Side-chain swaps in a nanobody against a ferritin-like protein

The target was a ferritin-like domain-containing protein from Actinomycetota.

Target sequence: MASRRHLYDIFNQFLRLARTAKLQYEQHLTDIDHEPAQSILANIINEENQHIQWLVTGIEDAGGIPAADHYDTVNPEVFEHMMRANYDLESQIVSEYELHLEEIWDPQLRALAEVILKQARSHKEEFRGLLEDFGTDELMDETG

Starting nanobody (each chain numbered sequentially): EVQLVESGGGLVQAGGSLRLSCVASGIIVENSLLAWYRQPPGNERDWVATIILDRRTYADSVKGRFTVSRDNAKNTLYLQMNSLEPEDTATYYCWDFNNRIWGQGTLVTVSS

Backbone model:
Amino acid sequence: MASRRHLYDIFNQFLRLARTAKLQYEQHLTDIDHEPAQSILANIINEENQHIQWLVTGIEDAGGIPAADHYDTVNPEVFEHMMRANYDLESQIVSEYELHLEEIWDPQLRALAEVILKQARSHKEEFRGLLEDFGTDELMDETG
Amino acid sequence: EVQLVESGGGLVQAGGSLRLSCVASGIIVENSLLAWYRQPPGNERDWVATIILDRRTYADSVKGRFTVSRDNAKNTLYLQMNSLEPEDTATYYCWDFNNRIWGQGTLVTVSS
């Protein structure tokens, strides 16, 4: 079982990823003009805001200090590359949660992590769907 | 103001069933991490069940007997308790994770 300090360190990794996702998706949202993708990104951003709130509360409850920083975002010019970057980031988020899930002994924090993981998997599939729709049939070059 | 109000406790025979309710205001139950805890007489509060979105988890001692659920239209959390045992006697509390708010509790007494 993870110590309390180890648990707050795990959750700060999760928090940094959530902050990175929010920032990256916000930057992409401002750069695209495809209304369905804008709606998907806006919804995912709302869920990332909720994840950030939950993670901050969980870290504080564990006696830690929530991280305020984030990792580098990836902001390409081409719509398809944006969605690829977003898919990759959600894949990293899924991997981090899967790696640590069994170490989260606290029942409230474990339930929280499981929900975020499920939503991250759903985000990943949303970006996969956008890649498939725009890369195969409907996608024209969306960059200026 | 966040407020949680439990109801539905009472005296029940061993083997019986009871459903507890927790009516919430100031939060949206659908989006909240909510939990049931219980405090047996003379003991500390023990975790019973958690619900967040479609995820439901339970303490080993109540698995298969208790079910947590919610009604989003009524902004209400439920705990269905089946096959009750005298060891289930406790004051039951609902709890909101984000605001760290407890309800007032509802007493469940299971007689043998």

All structures and binding effects described here were computed, and only experiments could confirm them.

(1) With Thr57Val in CDR2, the candidate was expected to be a much stronger binder than the starting design, the initial reference. The nanobody's threonine had only grazed target Ala111 and Glu114, whereas valine packed against Pro107 and Ala111. Exchanging a hydroxyl for a methyl probably suited this nonpolar patch. Nanobody Trp47 also gained a hydrogen bond to target Gln108. The candidate became the reference.

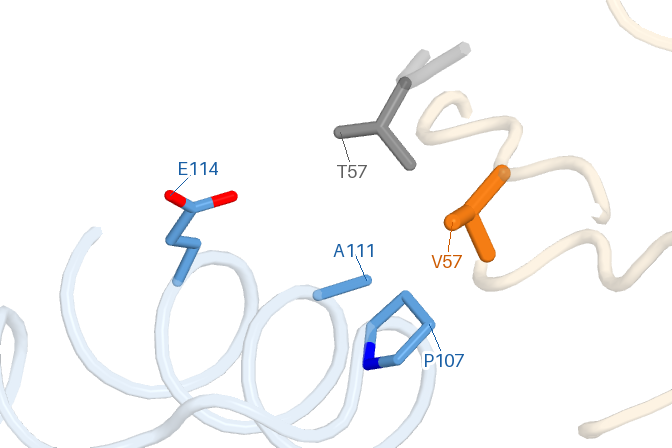
Thr57Val near target Pro107, Ala111 and Glu114, with the old side chain gray, the new one orange and target residues blue. Dashes in these pictures mark polar contacts in a single prediction; the text follows the consensus of the predictions, so the two can differ.

(2) Arg55Val in CDR2 gave a weaker predicted binder. Arginine had lain against target Ala111 and Val115 and formed a salt bridge with Glu114. The short, uncharged valine kept only the Val115 contact, suggesting that length and charge were useful here. The reference was retained.

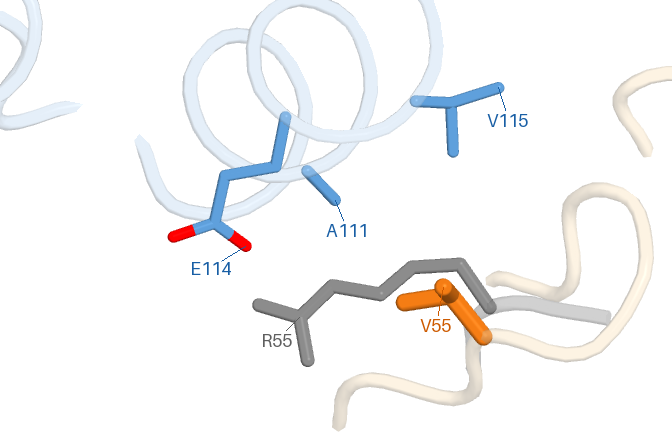
Arg55Val beside target Ala111, Glu114 and Val115.

(3) The CDR3 pair Trp95His + Asn98Gln was expected to make a stronger binder. Tryptophan had scarcely reached target Asp61, and histidine made no lasting contact. Glutamine, one methylene longer than asparagine, kept the packing on target Gln53 and added hydrogen bonds to Thr57 and the Trp54 backbone. These bonds offered a plausible explanation, although neither swap was tested alone. Both were carried forward.

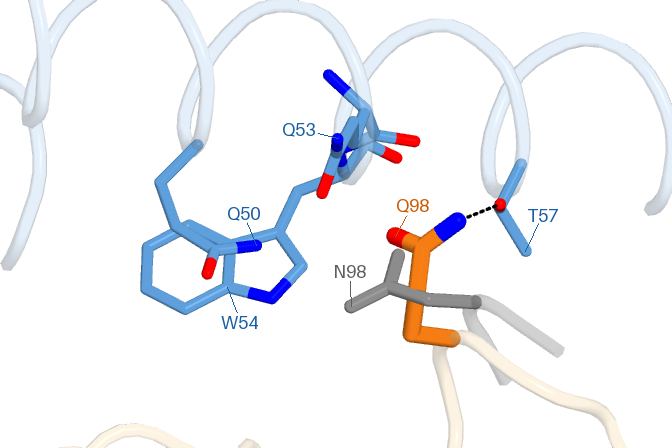
Asn98Gln with target Gln50, Gln53, Trp54 and Thr57.

(4) For Asp54Leu + Arg100Lys, the expectation was a much weaker binder, and no reliable bound arrangement emerged. In the reference, CDR2 Asp54 had formed a salt bridge with target Lys118, and CDR3 Arg100 with Glu60 and Asp61. Leucine cannot pair with a charge, and lysine may span two carboxylates less well than arginine's broad guanidinium group. Either swap could have been responsible, and neither was kept.

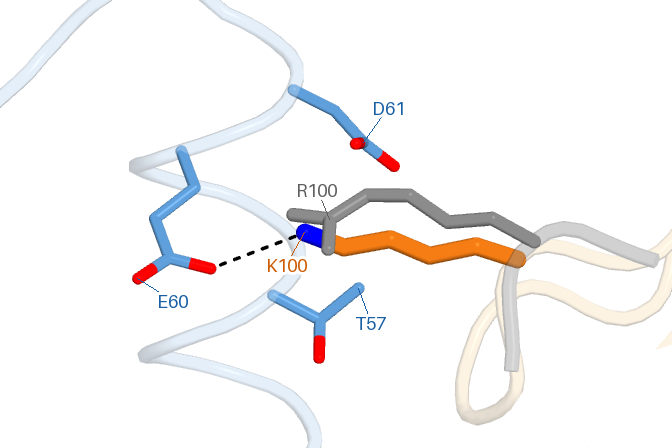
Arg100Lys near target Thr57, Glu60 and Asp61.

(5) Leu33Phe in CDR1 yielded a candidate expected to be a stronger binder. Leucine had packed on target Gln108 and Leu112, while phenylalanine contacted Trp54 and Leu112. Its longer reach may have filled this hydrophobic site better. Nanobody Trp47 regained its hydrogen bond to target Gln108, lost in candidate 3, although Gln98 lost its bond to target Thr57. This became the reference.

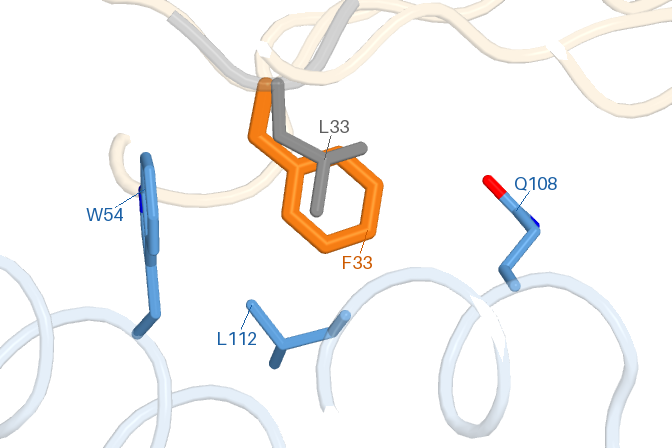
Leu33Phe among target Trp54, Gln108 and Leu112.

(6) After Gln98Ile, a weaker binder was expected. Glutamine had hydrogen-bonded to target Gln50, Gln53 and Trp54. Isoleucine preserved the packing on the latter two but made none of these bonds, so a polar tip seemed valuable here. The swap was dropped, despite new contacts elsewhere that included a bond from the nanobody's Asn31 backbone to target Gln50.

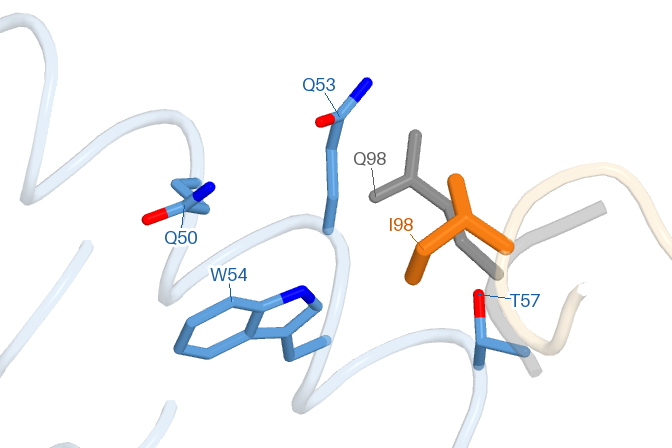
Gln98Ile with target Gln50, Gln53, Trp54 and Thr57.

(7) Phe33Met left predicted binding about unchanged. Methionine kept the contact with target Leu112 and traded Trp54 for Gln108, while nanobody Phe97 also picked up Leu112. A long, flexible hydrophobic chain apparently served as well as a ring. Because leucine had touched the same two residues as methionine, contacts alone did not explain the preferences here. Phe33 stayed in the reference.

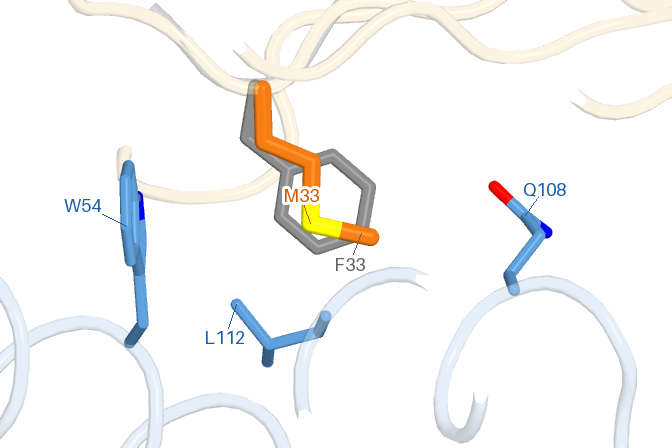
Phe33Met among target Trp54, Gln108 and Leu112.

(8) The candidate carrying Ala35Pro + Arg100Glu was expected to be a far weaker binder. In CDR1, proline packed on target Gln108, which alanine had only brushed. Glutamate replaced the salt bridges to target Glu60 and Asp61 with a negative charge near Asp61. Repulsion was a likely cause, but proline might also have strained the nanobody's backbone. Both swaps were discarded.

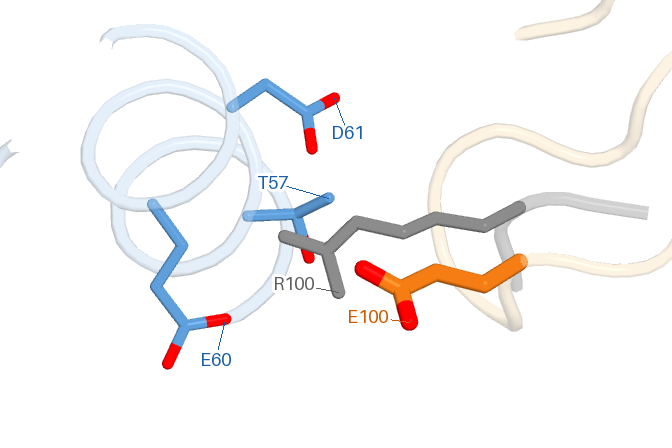
Arg100Glu near target Thr57, Glu60 and Asp61.

(9) Leu53Val + Phe97Leu produced a much weaker predicted binder. In CDR2, valine kept leucine's contact with target Val115 and added Trp54. In CDR3, phenylalanine had covered target Trp54, Thr57 and Gly58, but leucine only skimmed Thr57 and Gln108. Nanobody Arg100 also lost its salt bridge to target Asp61. Removing a flat ring from the helix surface beside glycine was plausibly the costlier change, though it was not isolated. The reference stood.

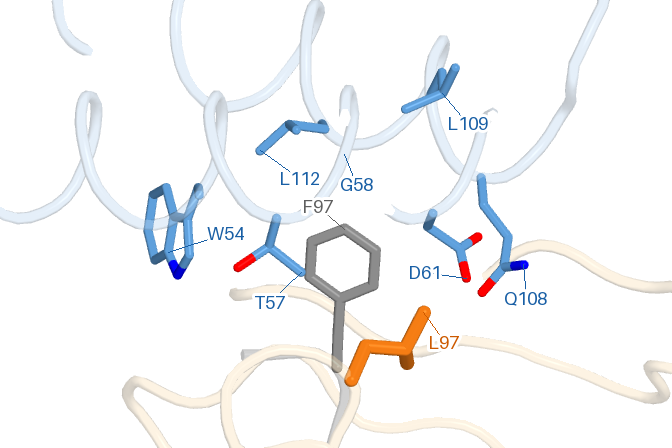
Phe97Leu with target Trp54, Thr57, Gly58, Asp61, Gln108, Leu109 and Leu112.

(10) Combining Phe33Leu + Arg55Phe was expected to give a far weaker binder. Leucine retained target Trp54 but lost Leu112. Phenylalanine at 55 lay against target Val115, Lys118 and Gln119, giving up arginine's Ala111 contact and Glu114 salt bridge. Nanobody Trp47 and Thr50 also stopped packing on target Gln108. Given candidates 2 and 5, both swaps may have contributed, and neither was adopted.

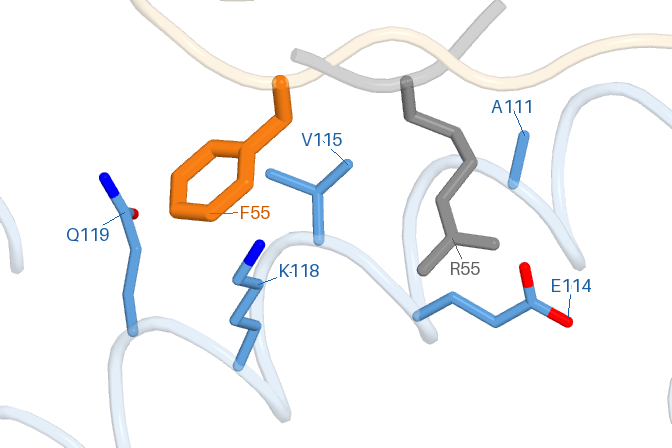
Arg55Phe beside target Ala111, Glu114, Val115, Lys118 and Gln119.

(11) With Phe33Arg + Val57Thr, the nanobody was expected to be a much weaker binder, and its placement on the target was uncertain. Phenylalanine had rested against target Trp54 and Leu112, a setting probably ill suited to a charge. Valine had packed on target Ala111, and threonine reversed the favorable swap of candidate 1. The two effects could not be separated, and the reference was kept.

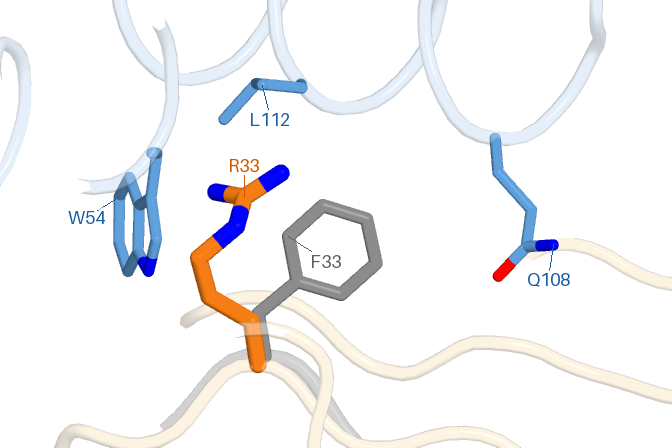
Phe33Arg, laid onto the reference pose, with target Trp54, Gln108 and Leu112.

(12) A candidate with Val57Asp + Gln98Asn was predicted to be a weaker binder. Aspartate hardly contacted target Ala111, where valine had packed. Asparagine still lay against target Gln53 and Trp54, but one hydrogen bond, to Thr57, replaced glutamine's bonds to Gln50, Gln53 and Trp54. Either the charge beside a nonpolar patch or the shorter amide could have mattered. The pair was not carried forward.

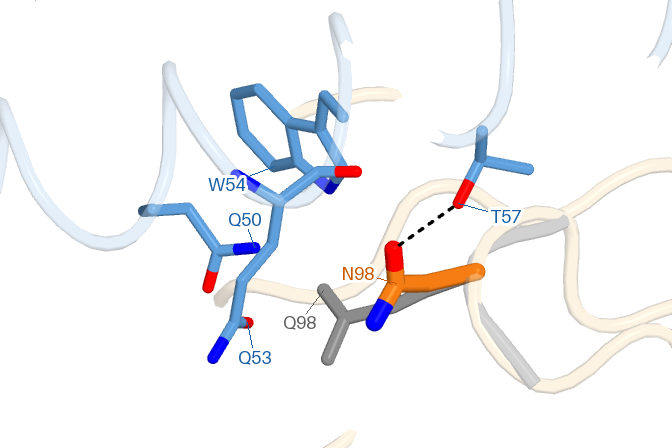
Gln98Asn with target Gln50, Gln53, Trp54 and Thr57.

(13) Phe97Ala + Arg100Glu made for a far weaker expected binder. Alanine lost the ring's packing on target Trp54, Thr57 and Gly58, offering only a backbone hydrogen bond to Thr57. Glutamate again forfeited arginine's salt bridges and sat near target Asp61. Lost packing and repulsion probably both counted, in unknown proportions. The reference was unchanged.

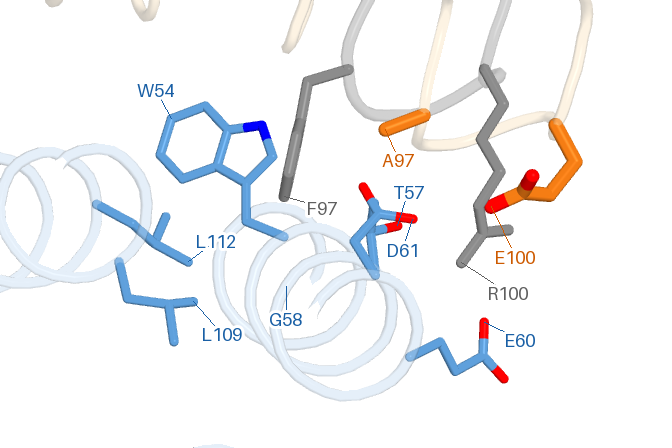
Phe97Ala + Arg100Glu with target Trp54, Thr57, Gly58, Glu60, Asp61, Leu109 and Leu112.

(14) From Leu53Met + Arg55Tyr, a weaker binder was expected. Methionine only grazed target Val115 and Gln119, whereas leucine had packed on Val115. Tyrosine covered target Ala111, Glu114 and Val115 but formed no salt bridge, and nanobody Trp47 lost its contacts with target Gln108. The result was consistent with a preference for positive charge at 55, although the accompanying swap left this uncertain. Neither was retained.

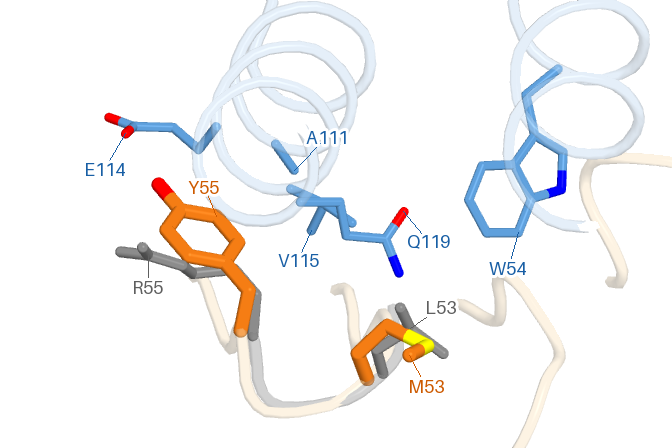
Leu53Met + Arg55Tyr with target Trp54, Ala111, Glu114, Val115 and Gln119.

(15) Ile52Thr in CDR2 was expected to make a much weaker binder, with no dependable pose on the target. Isoleucine had nestled among target Trp54, Ala111, Leu112 and Val115. The smaller, polar threonine would probably underfill this site and place a hydroxyl among nonpolar groups. The swap was not kept.

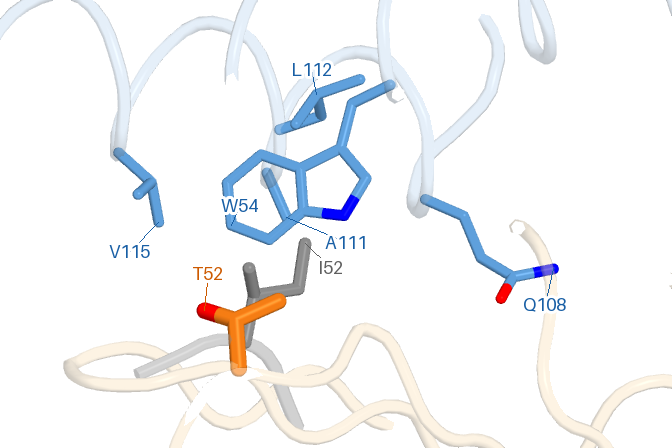
Ile52Thr, laid onto the reference pose, with target Trp54, Gln108, Ala111, Leu112 and Val115.

Candidate 5, carrying Leu33Phe + Thr57Val + Trp95His + Asn98Gln, was the best overall. It had a confidently modelled interface and was expected to be a much stronger binder than the starting design.

Final sequence: EVQLVESGGGLVQAGGSLRLSCVASGIIVENSFLAWYRQPPGNERDWVATIILDRRVYADSVKGRFTVSRDNAKNTLYLQMNSLEPEDTATYYCHDFQNRIWGQGTLVTVSS

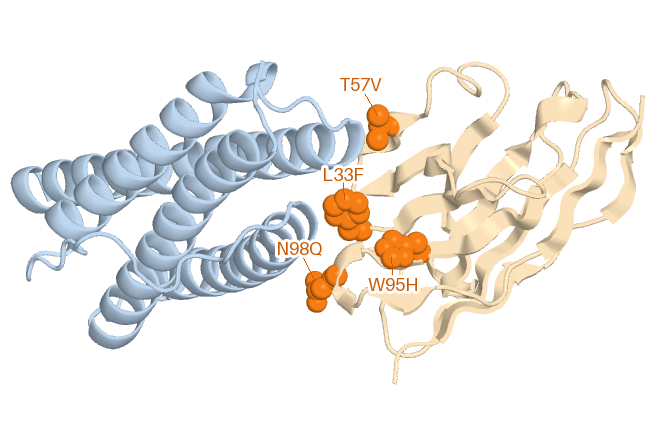
The final complex, with the target pale blue, the nanobody pale orange and side chains differing from the start as orange spheres.

Against this helical surface, the predictions favored a hydrophobic center: nanobody Ile52, Leu53, Val57 and either Phe or Met at 33 over the patch formed by target Trp54, Ala111, Leu112 and Val115, with Phe97 covering target Trp54, Thr57 and Gly58. Framework Tyr37 and Trp47 and CDR2 Thr50, none of them varied, hydrogen-bonded to target Gln108.

Around that center, the predictions favored a long amide at nanobody position 98 for target Gln50, Gln53 and Trp54, and complementary charges: Arg55 facing target Glu114, Asp54 facing Lys118, and Arg100 facing Glu60 and Asp61. Single swaps argued against threonine at nanobody positions 52 and 57, valine at 55 and isoleucine at 98. Paired swaps suggested, less firmly, avoiding a charge at 33 or 57, a smaller side chain at 97, and loss or reversal of the charges at 54 and 100.